Antibody Fv variants against FAD:protein FMN transferase

The target is FAD:protein FMN transferase from Myxococcota.

Target sequence: MAAAAPLPPRIRRTLELVYGVPGVTAARVWQWHNCVAVGVRPSSACAPAELLGRVEAAVSGLREADETWDFGLLDA

Starting Fv, numbered sequentially along each chain: VH: EVQLVQSGAEVKKPGSSVKVSCKASGGTFYNSAFSWVRQAPGQGLEWMGGISLVLGTINYAQKFQGRVTITADESTSTAYMELSSLRSEDTAVYYCARRTYDEDVGMFTKPSWGQGTLVTVSS VL: NFMLTQPHSVSESPGKTVTISCTRSSGSIGGYNYYWYQQRPGSAPTTVIYRNDQRPSGVPDRFSGSIDSSSNSASLTISGLKTEDEADYYCQSDDSGIFTGVFGGGTKLTVL

Here is the predicted structure of the unmutated complex.
Amino acid sequence: MAAAAPLPPRIRRTLELVYGVPGVTAARVWQWHNCVAVGVRPSSACAPAELLGRVEAAVSGLREADETWDFGLLDA
Amino acid sequence: EVQLVQSGAEVKKPGSSVKVSCKASGGTFYNSAFSWVRQAPGQGLEWMGGISLVLGTINYAQKFQGRVTITADESTSTAYMELSSLRSEDTAVYYCARRTYDEDVGMFTKPSWGQGTLVTVSS
Amino acid sequence: NFMLTQPHSVSESPGKTVTISCTRSSGSIGGYNYYWYQQRPGSAPTTVIYRNDQRPSGVPDRFSGSIDSSSNSASLTISGLKTEDEADYYCQSDDSGIFTGVFGGGTKLTVL
């Protein structure tokens, strides 16, 4: 049985907020230094641009000064 | 491939507590989310609560808030559900179900179900 | 705070197609993930559809899932019915992506 390390706390918090947005069917978060990238897959009933806007709003409270946050769609 | 083995059936008196275990084999325990679901005789499935080791969160159904405690022991790869202040209407089969977060695709796997644990509460 | 409503029972003949509905009482159907479970008497549930329309390995392709915004419902469709499909079927909404959500009341499928 291979064990993976737990996700970093900030990535876990970001994923929690992203998955709380209706229409998100998959989510992945990457972080490097002052950069955060959030990828989501919208449900078939959601307009992708609207979903990304709601995801960005949902995580806005996590932004720190001097950070770059990028939002995009996951590959199918 | 992924198996969940639950603890054996229990007979309990009203007012006592029960703790049901759910041992996971296969897959990565740290990426797991566990849910507890019960089914009273002749009734449907009822969600009780869950723990996500991936997200570090615990959630309880409002009906069970204050009586249910869900925990996990990483060293034994086991999730637990404890229900206190038992009543006759708590007689049910208690199931655990497990999903695993796949970091490569950003999705949780399908739920896998344990075999169920019958808890009988009788006076 | 919402409910998922399923018909109490459905029946159909072998070889035919049945659709079991799961109607959400509040909130848009398209904002969440839906799961379908099969349960035979005396057995634990098994997952037949996850994330609205995904079929696990080993589940026959005659099982399919969908959602419909106009009726605010999720559906399980079983084509080419076989007597072995006779079981109880439950839908579940997963509102947080971590398997935390409401179950429908269940539907007894009889294959005559």

The structures and changes in binding described here are all predicted, not measured.

Round 1 puts asparagine in place of heavy Val105: a better predicted binder. The starting Fv has no reliably modelled position on the target, but this variant does, with Asn105 grazing target Ala26, Arg28 and Leu74. Such slight contacts explain little, so asparagine may instead suit the shape of the CDR-H3 loop. The variant becomes the template, the best design so far, on which further replacements are made.

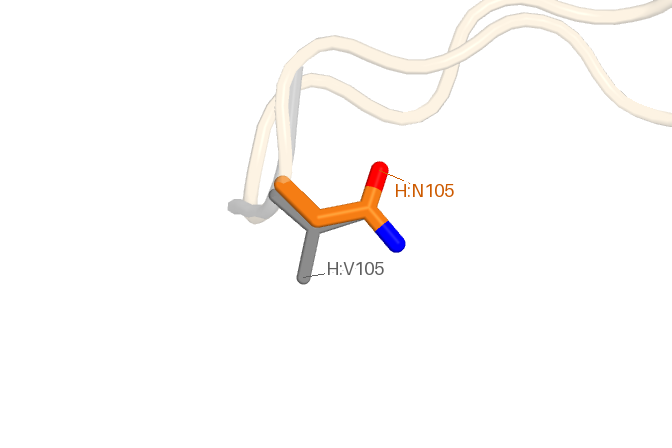
Asparagine in place of heavy Val105, old side chain gray and new orange, with no target residue (blue in other close-ups) near enough to draw. Throughout, dashed lines are the polar contacts of just the one model drawn; the description keeps to bonds found in a majority of the models.

In round 2, leucine in place of heavy Met107 appears to impair predicted binding. Methionine rests against target Ala26, and leucine keeps that contact while adding target Arg41. The contacts do not explain the loss, though a flexible, unbranched side chain may fit this strand better. Met107 stays.

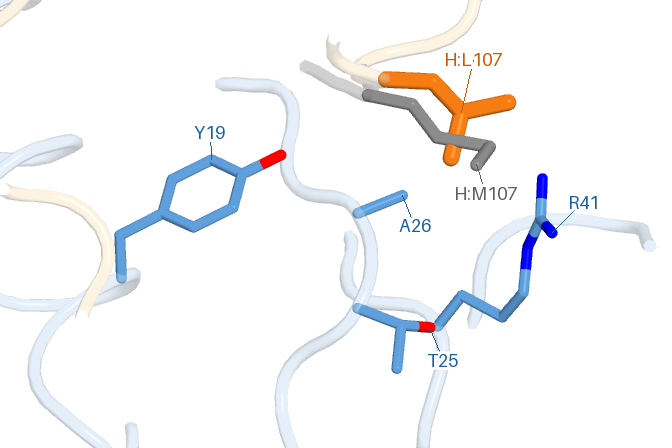
Leucine in place of heavy Met107, beside target Tyr19, Thr25, Ala26 and Arg41.

Round 3, with isoleucine in place of heavy Tyr30, glutamine in place of heavy Leu55 and aspartate in place of heavy Glu103, is predicted to be very detrimental to binding relative to the template. Before the change, Tyr30 lies against target Pro6, Leu55 meets target Leu15 and Glu16, and the Glu103 backbone hydrogen-bonds to target Arg28. Afterwards the Fv cannot be placed reliably. No single replacement can be blamed, and none is kept.

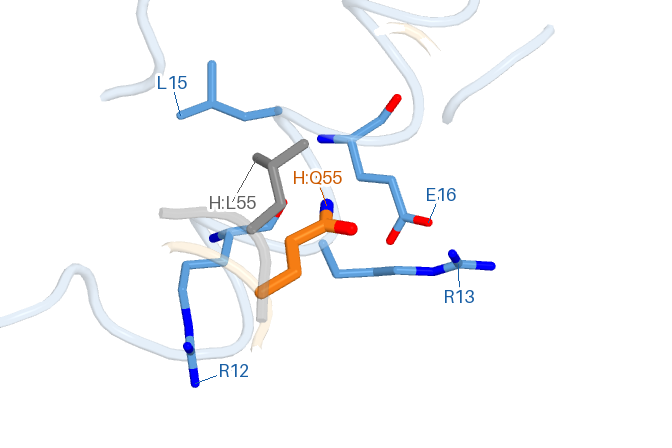
Glutamine in place of heavy Leu55, overlaid on the template's pose near target Arg12, Leu15 and Glu16.

Round 4 puts phenylalanine in place of heavy Tyr101, proline in place of heavy Gly106 and alanine in place of heavy Met107: a far worse predicted binder. In the template, Tyr101 contacts target Leu15 and hydrogen-bonds to the backbone of target Ala27. The Gly106 backbone bonds to that same backbone and to target Tyr19. Phenylalanine lacks the hydroxyl, proline lacks the amide hydrogen, and alanine offers target Ala26 less surface. Any of these could explain why the variant finds no dependable position.

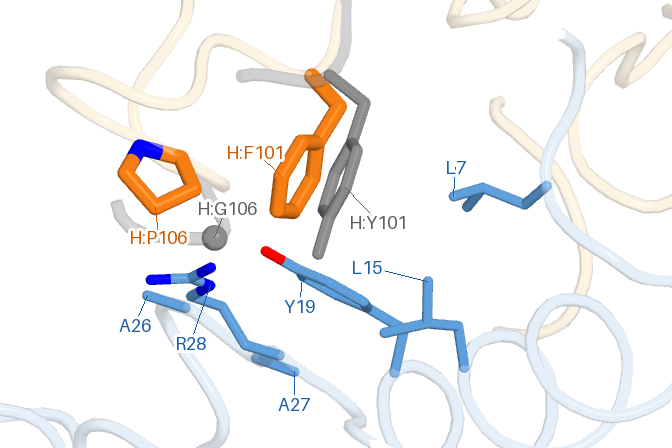
Phenylalanine at heavy 101 and proline at heavy 106, overlaid on the template's pose near target Leu15, Tyr19 and Ala27.

In round 5, serine in place of heavy Tyr30 appears to impair predicted binding severely. The tyrosine lies against target Pro6, and with serine the docking becomes uncertain. Aromatic rings pair well with proline, and this template may depend on that contact.

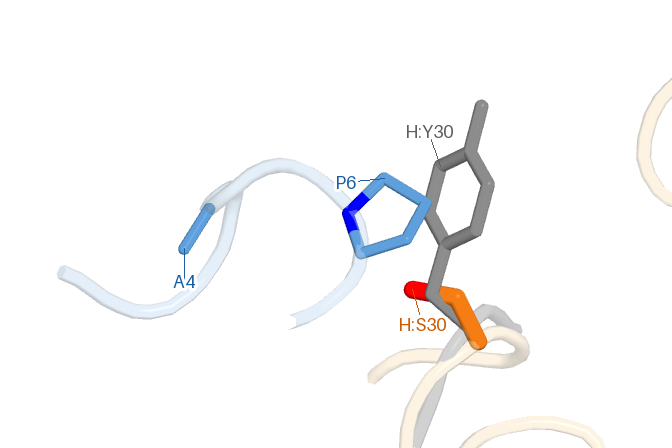
Serine in place of heavy Tyr30, overlaid on the template's pose near target Ala4 and Pro6.

In round 6, asparagine in place of light Ser28 is expected to be about neutral for binding relative to the template. Neither polar residue makes a lasting contact with the target, and Ser28 stays.

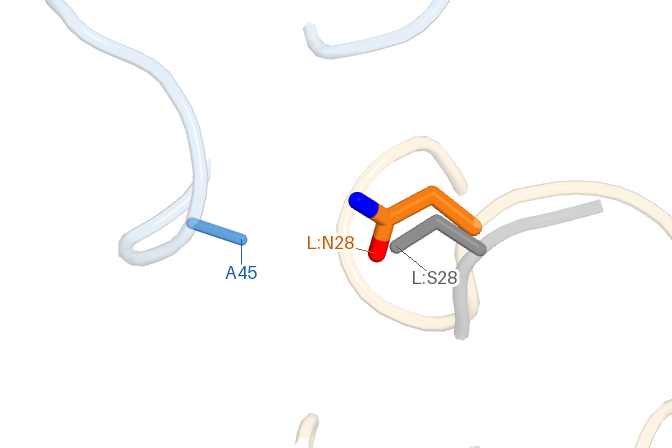
Asparagine in place of light Ser28 near target Ala45, with the template overlaid on the new pose.

Round 7 puts tyrosine in place of heavy Ser32, isoleucine in place of heavy Gly106 and alanine in place of heavy Met107: a far worse predicted binder. Ser32 has no consistent partner, whereas Gly106 and Met107 hold the target strand at Ala27 and Ala26. No trustworthy complex emerges. Disruption at the strand is a plausible cause, although the added tyrosine could also interfere.

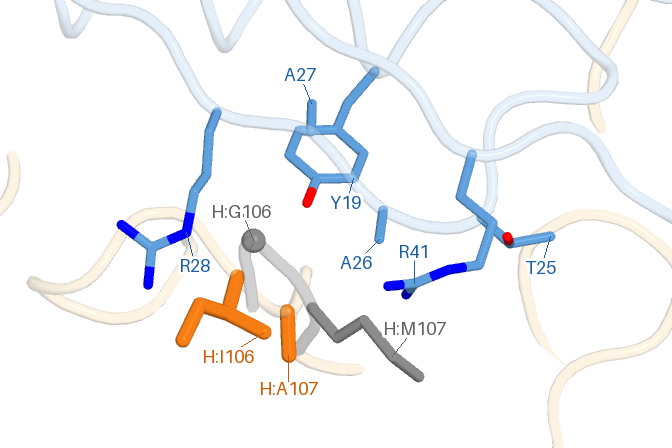
Isoleucine at heavy 106 and alanine at heavy 107, with target Tyr19, Ala26, Ala27 and Arg28.

In round 8, lysine in place of heavy Glu103, tyrosine in place of heavy Phe108 and aspartate in place of light Asn33 appear to impair predicted binding greatly. In the template, the Glu103 backbone bonds to target Arg28, Phe108 leans on target Tyr19, and Asn33 brushes target Val24. The variant's placement is unresolved. Lysine near arginine could be repulsive, but its effect cannot be separated from the others.

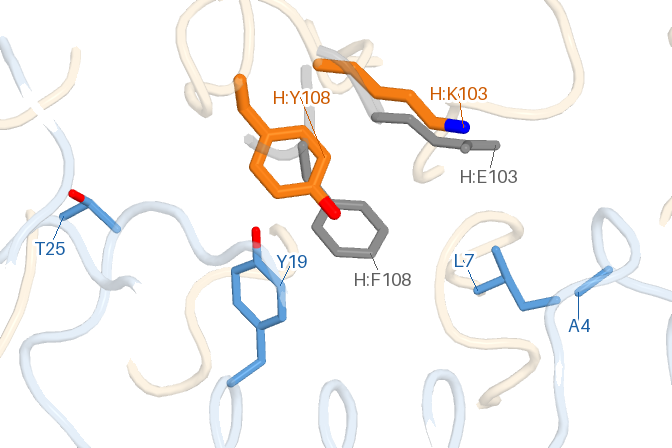
Lysine at heavy 103 and tyrosine at heavy 108, with target Ala4, Leu7, Tyr19 and Thr25.

In round 9, proline in place of heavy Met107 is predicted to be highly detrimental to binding relative to the template. Methionine covers target Ala26, while the proline variant has no convincing fit. Proline restricts the backbone and may distort the hydrogen bonds of neighbouring heavy Gly106.

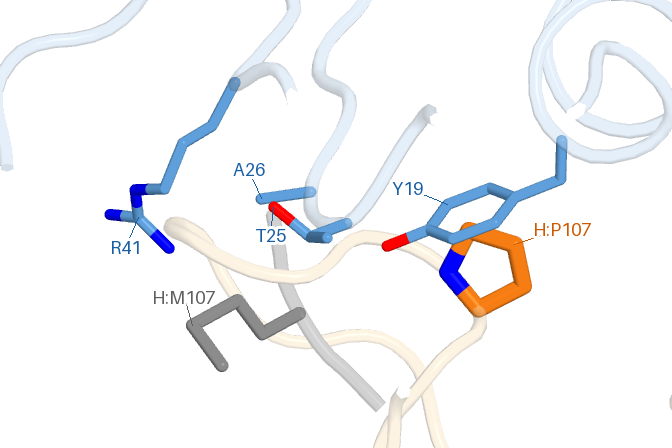
Proline in place of heavy Met107, overlaid on the template's pose near target Tyr19, Ala26 and Arg41.

Round 10 puts glutamate in place of heavy Gly106: a far worse predicted binder. Glycine's backbone bonds to target Tyr19 and Ala27, and without it the Fv no longer docks reliably. So close an approach probably needs glycine's small size or its backbone freedom.

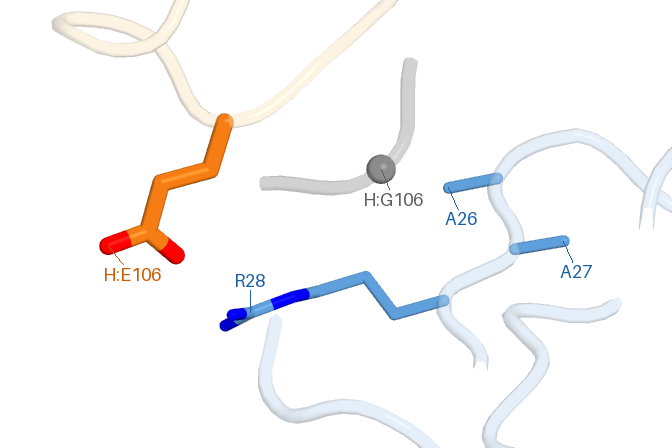
Glutamate in place of heavy Gly106, overlaid on the template's pose near target Ala26, Ala27 and Arg28.

In round 11, methionine in place of heavy Tyr101, serine in place of heavy Asn105 and alanine in place of light Gly30 appear to impair predicted binding. Met101 keeps target Leu15 and adds Leu7 and Arg12, but loses tyrosine's hydrogen bond to Ala27. Ser105 grazes only target Arg28, and Ala30 newly brushes target Pro22, Ala45 and Cys46.

The Fv also shifts. Heavy Tyr30 now meets target Arg12, and heavy Asn31 and Ser52 hydrogen-bond to target Arg12 and Glu16 respectively. Heavy Leu55 leaves target Leu15, and heavy Glu103 and Asp104 lose their backbone bonds to target Arg28. The new helix contacts seem not to repay the lost strand bonds, and the template stands.

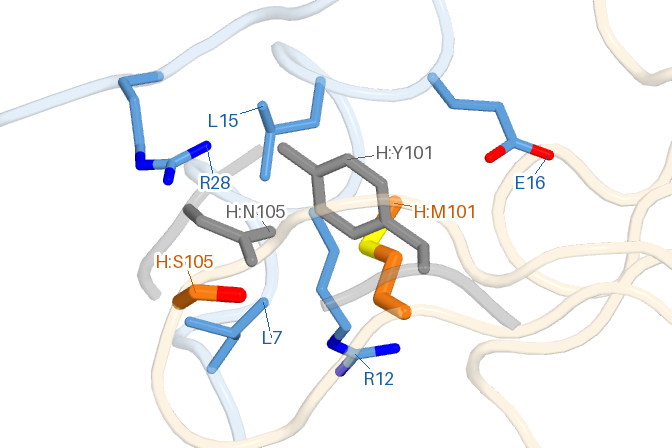
Methionine at heavy 101 and serine at heavy 105 near target Leu7, Arg12, Leu15 and Arg28, with the template overlaid on the new pose.

Round 12, with isoleucine in place of heavy Tyr101, valine in place of heavy Asn105 and alanine in place of heavy Met107, is expected to be very detrimental to binding relative to the template. It removes the hydroxyl that bonds to target Ala27, undoes round 1 and shortens the side chain over target Ala26. The resulting complex is uncertain, and all three may contribute.

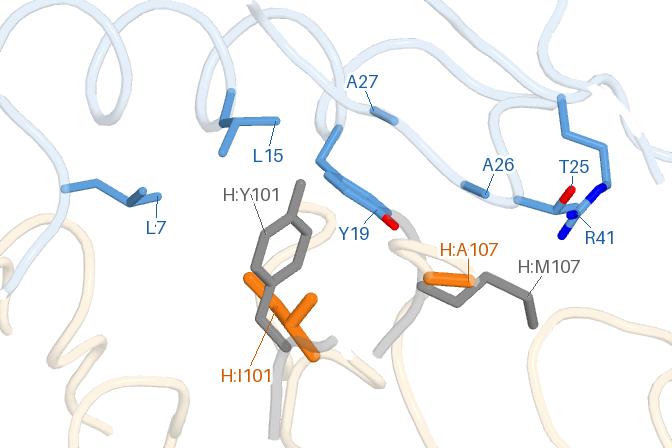
Isoleucine at heavy 101 and alanine at heavy 107, overlaid on the template's pose near target Leu15, Ala26 and Ala27.

Round 13 puts tyrosine in place of light Gly31: a better predicted binder. Glycine only skims target Pro22. Tyrosine settles against target Pro22, Gly23, Ala45 and Cys46, and forms a main-chain hydrogen bond with the Gly23 backbone. A broad ring probably suits the surface these small loop residues present. This variant becomes the template.

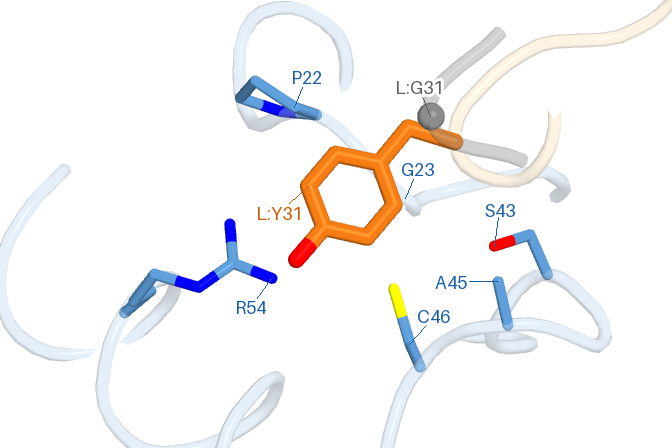
Tyrosine in place of light Gly31 near target Pro22, Gly23, Ala45 and Cys46, with the earlier Fv overlaid on the new pose.

In round 14, isoleucine in place of heavy Gly106 appears to impair predicted binding severely. The arrangement in which glycine bonds to target Tyr19 and Ala27 gives way to uncertain docking. A hydrophobic residue fares like the charged one in round 10, suggesting a problem of space or backbone shape.

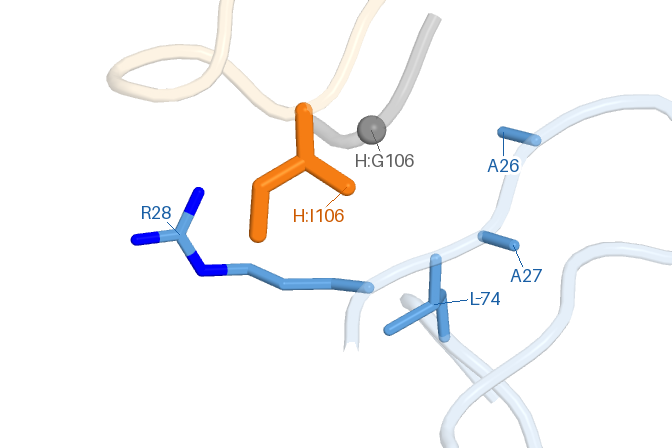
Isoleucine in place of heavy Gly106, with target Ala26, Ala27, Arg28 and Leu74.

In round 15, tyrosine in place of heavy Val54 is predicted to be strongly detrimental to binding relative to the template. Valine lightly touches target Leu7 and Arg12. Tyrosine presses against target Leu7 and Leu15, but heavy Tyr30 loses target Pro6. The larger ring may displace the target's N-terminal loop, and Val54 stays.

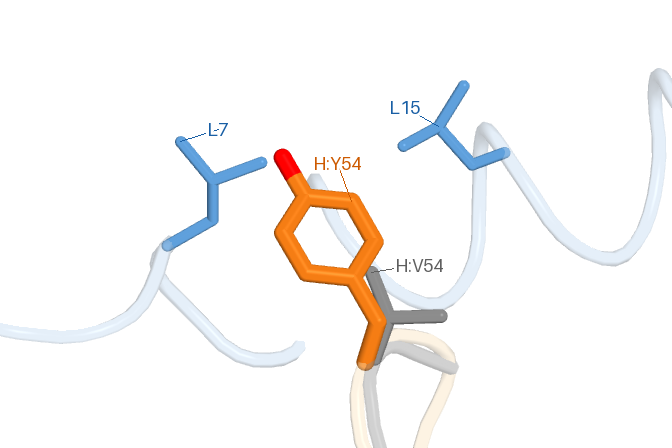
Tyrosine in place of heavy Val54, with target Leu7 and Leu15.

Round 16 puts serine in place of heavy Tyr30, aspartate in place of heavy Gly56 and valine in place of light Tyr34: a better predicted binder. Tyr30 covers target Ala4, Ala5 and Pro6, of which serine keeps only Pro6. Asp56, like glycine, just reaches target Arg12, though its opposite charge may help. Light 34 has no lasting target contact either way. Elsewhere, heavy Tyr101 and Glu103 gain contact with target Leu7, and light Arg51 comes near the like-charged target Arg41.

The contrast with round 5 could come from the accompanying replacements or from light Tyr31, so no replacement earns individual credit. All three enter the template.

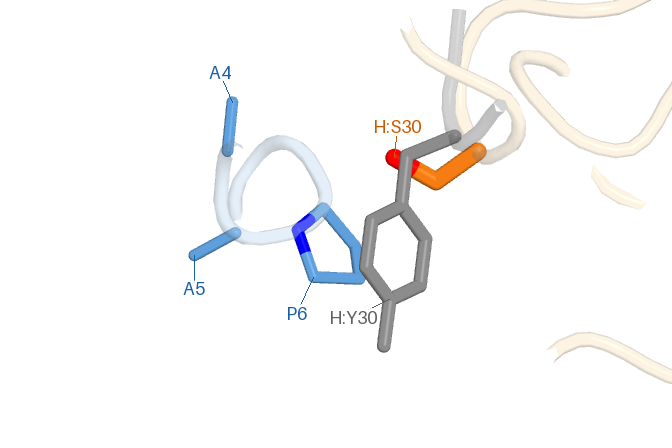
Serine in place of heavy Tyr30, with target Ala4, Ala5 and Pro6.

In round 17, isoleucine in place of heavy Val54, alanine in place of heavy Met107 and valine in place of light Ile29 appear to impair predicted binding greatly. Ile54 sits more firmly on target Leu7 but no longer brushes Arg12. Ala107 trades methionine's close fit on target Ala26 for glancing contacts with Tyr19, Thr25, Ala26 and Arg41. Neither residue at light 29 engages the target steadily. The looser fit at heavy 107 is a possible cause, but is not isolated.

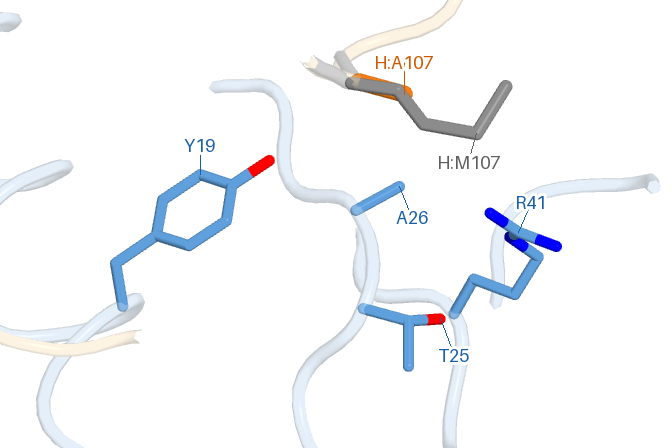
Alanine in place of heavy Met107, with target Tyr19, Thr25, Ala26 and Arg41.

The best design is the round 16 template, predicted to bind far better than the start. It carries heavy Ser30, Asp56 and Asn105, and light Tyr31 and Val34.

Final Fv: VH: EVQLVQSGAEVKKPGSSVKVSCKASGGTFSNSAFSWVRQAPGQGLEWMGGISLVLDTINYAQKFQGRVTITADESTSTAYMELSSLRSEDTAVYYCARRTYDEDNGMFTKPSWGQGTLVTVSS VL: NFMLTQPHSVSESPGKTVTISCTRSSGSIGYYNVYWYQQRPGSAPTTVIYRNDQRPSGVPDRFSGSIDSSSNSASLTISGLKTEDEADYYCQSDDSGIFTGVFGGGTKLTVL

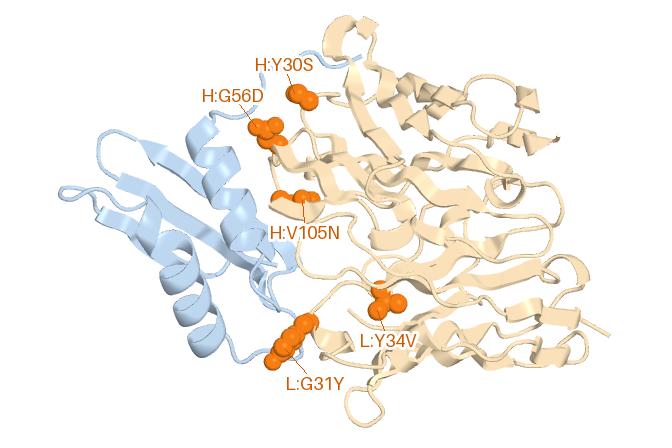
The final complex, target pale blue and Fv pale orange, with side chains that differ from the start as orange spheres.

The predictions favor a heavy CDR-H3 that hydrogen-bonds to the target strand at Ala27 and Arg28, through tyrosine at 101 and the backbones of 103, 104 and 106. They prefer asparagine to valine at heavy 105, glycine at heavy 106, and methionine at heavy 107 over target Ala26. They also favor tyrosine at light 31, against the target loops around Pro22 and Cys46. Hydrophobic side chains complete the modelled interface, with heavy Phe108 and light Ile98 on target Tyr19 and heavy Leu55 on target Leu15 and Glu16, though none is varied alone.

The predictions argue against a side chain at heavy 106, leucine or proline at heavy 107, and a large ring at heavy 54. Alanine at heavy 107 and replacements of heavy Tyr101 fare poorly too, but are seen only in combinations. Serine at heavy 30 depends on its surroundings, and extra contacts are a doubtful gain when they cost the hydrogen bonds to the target strand.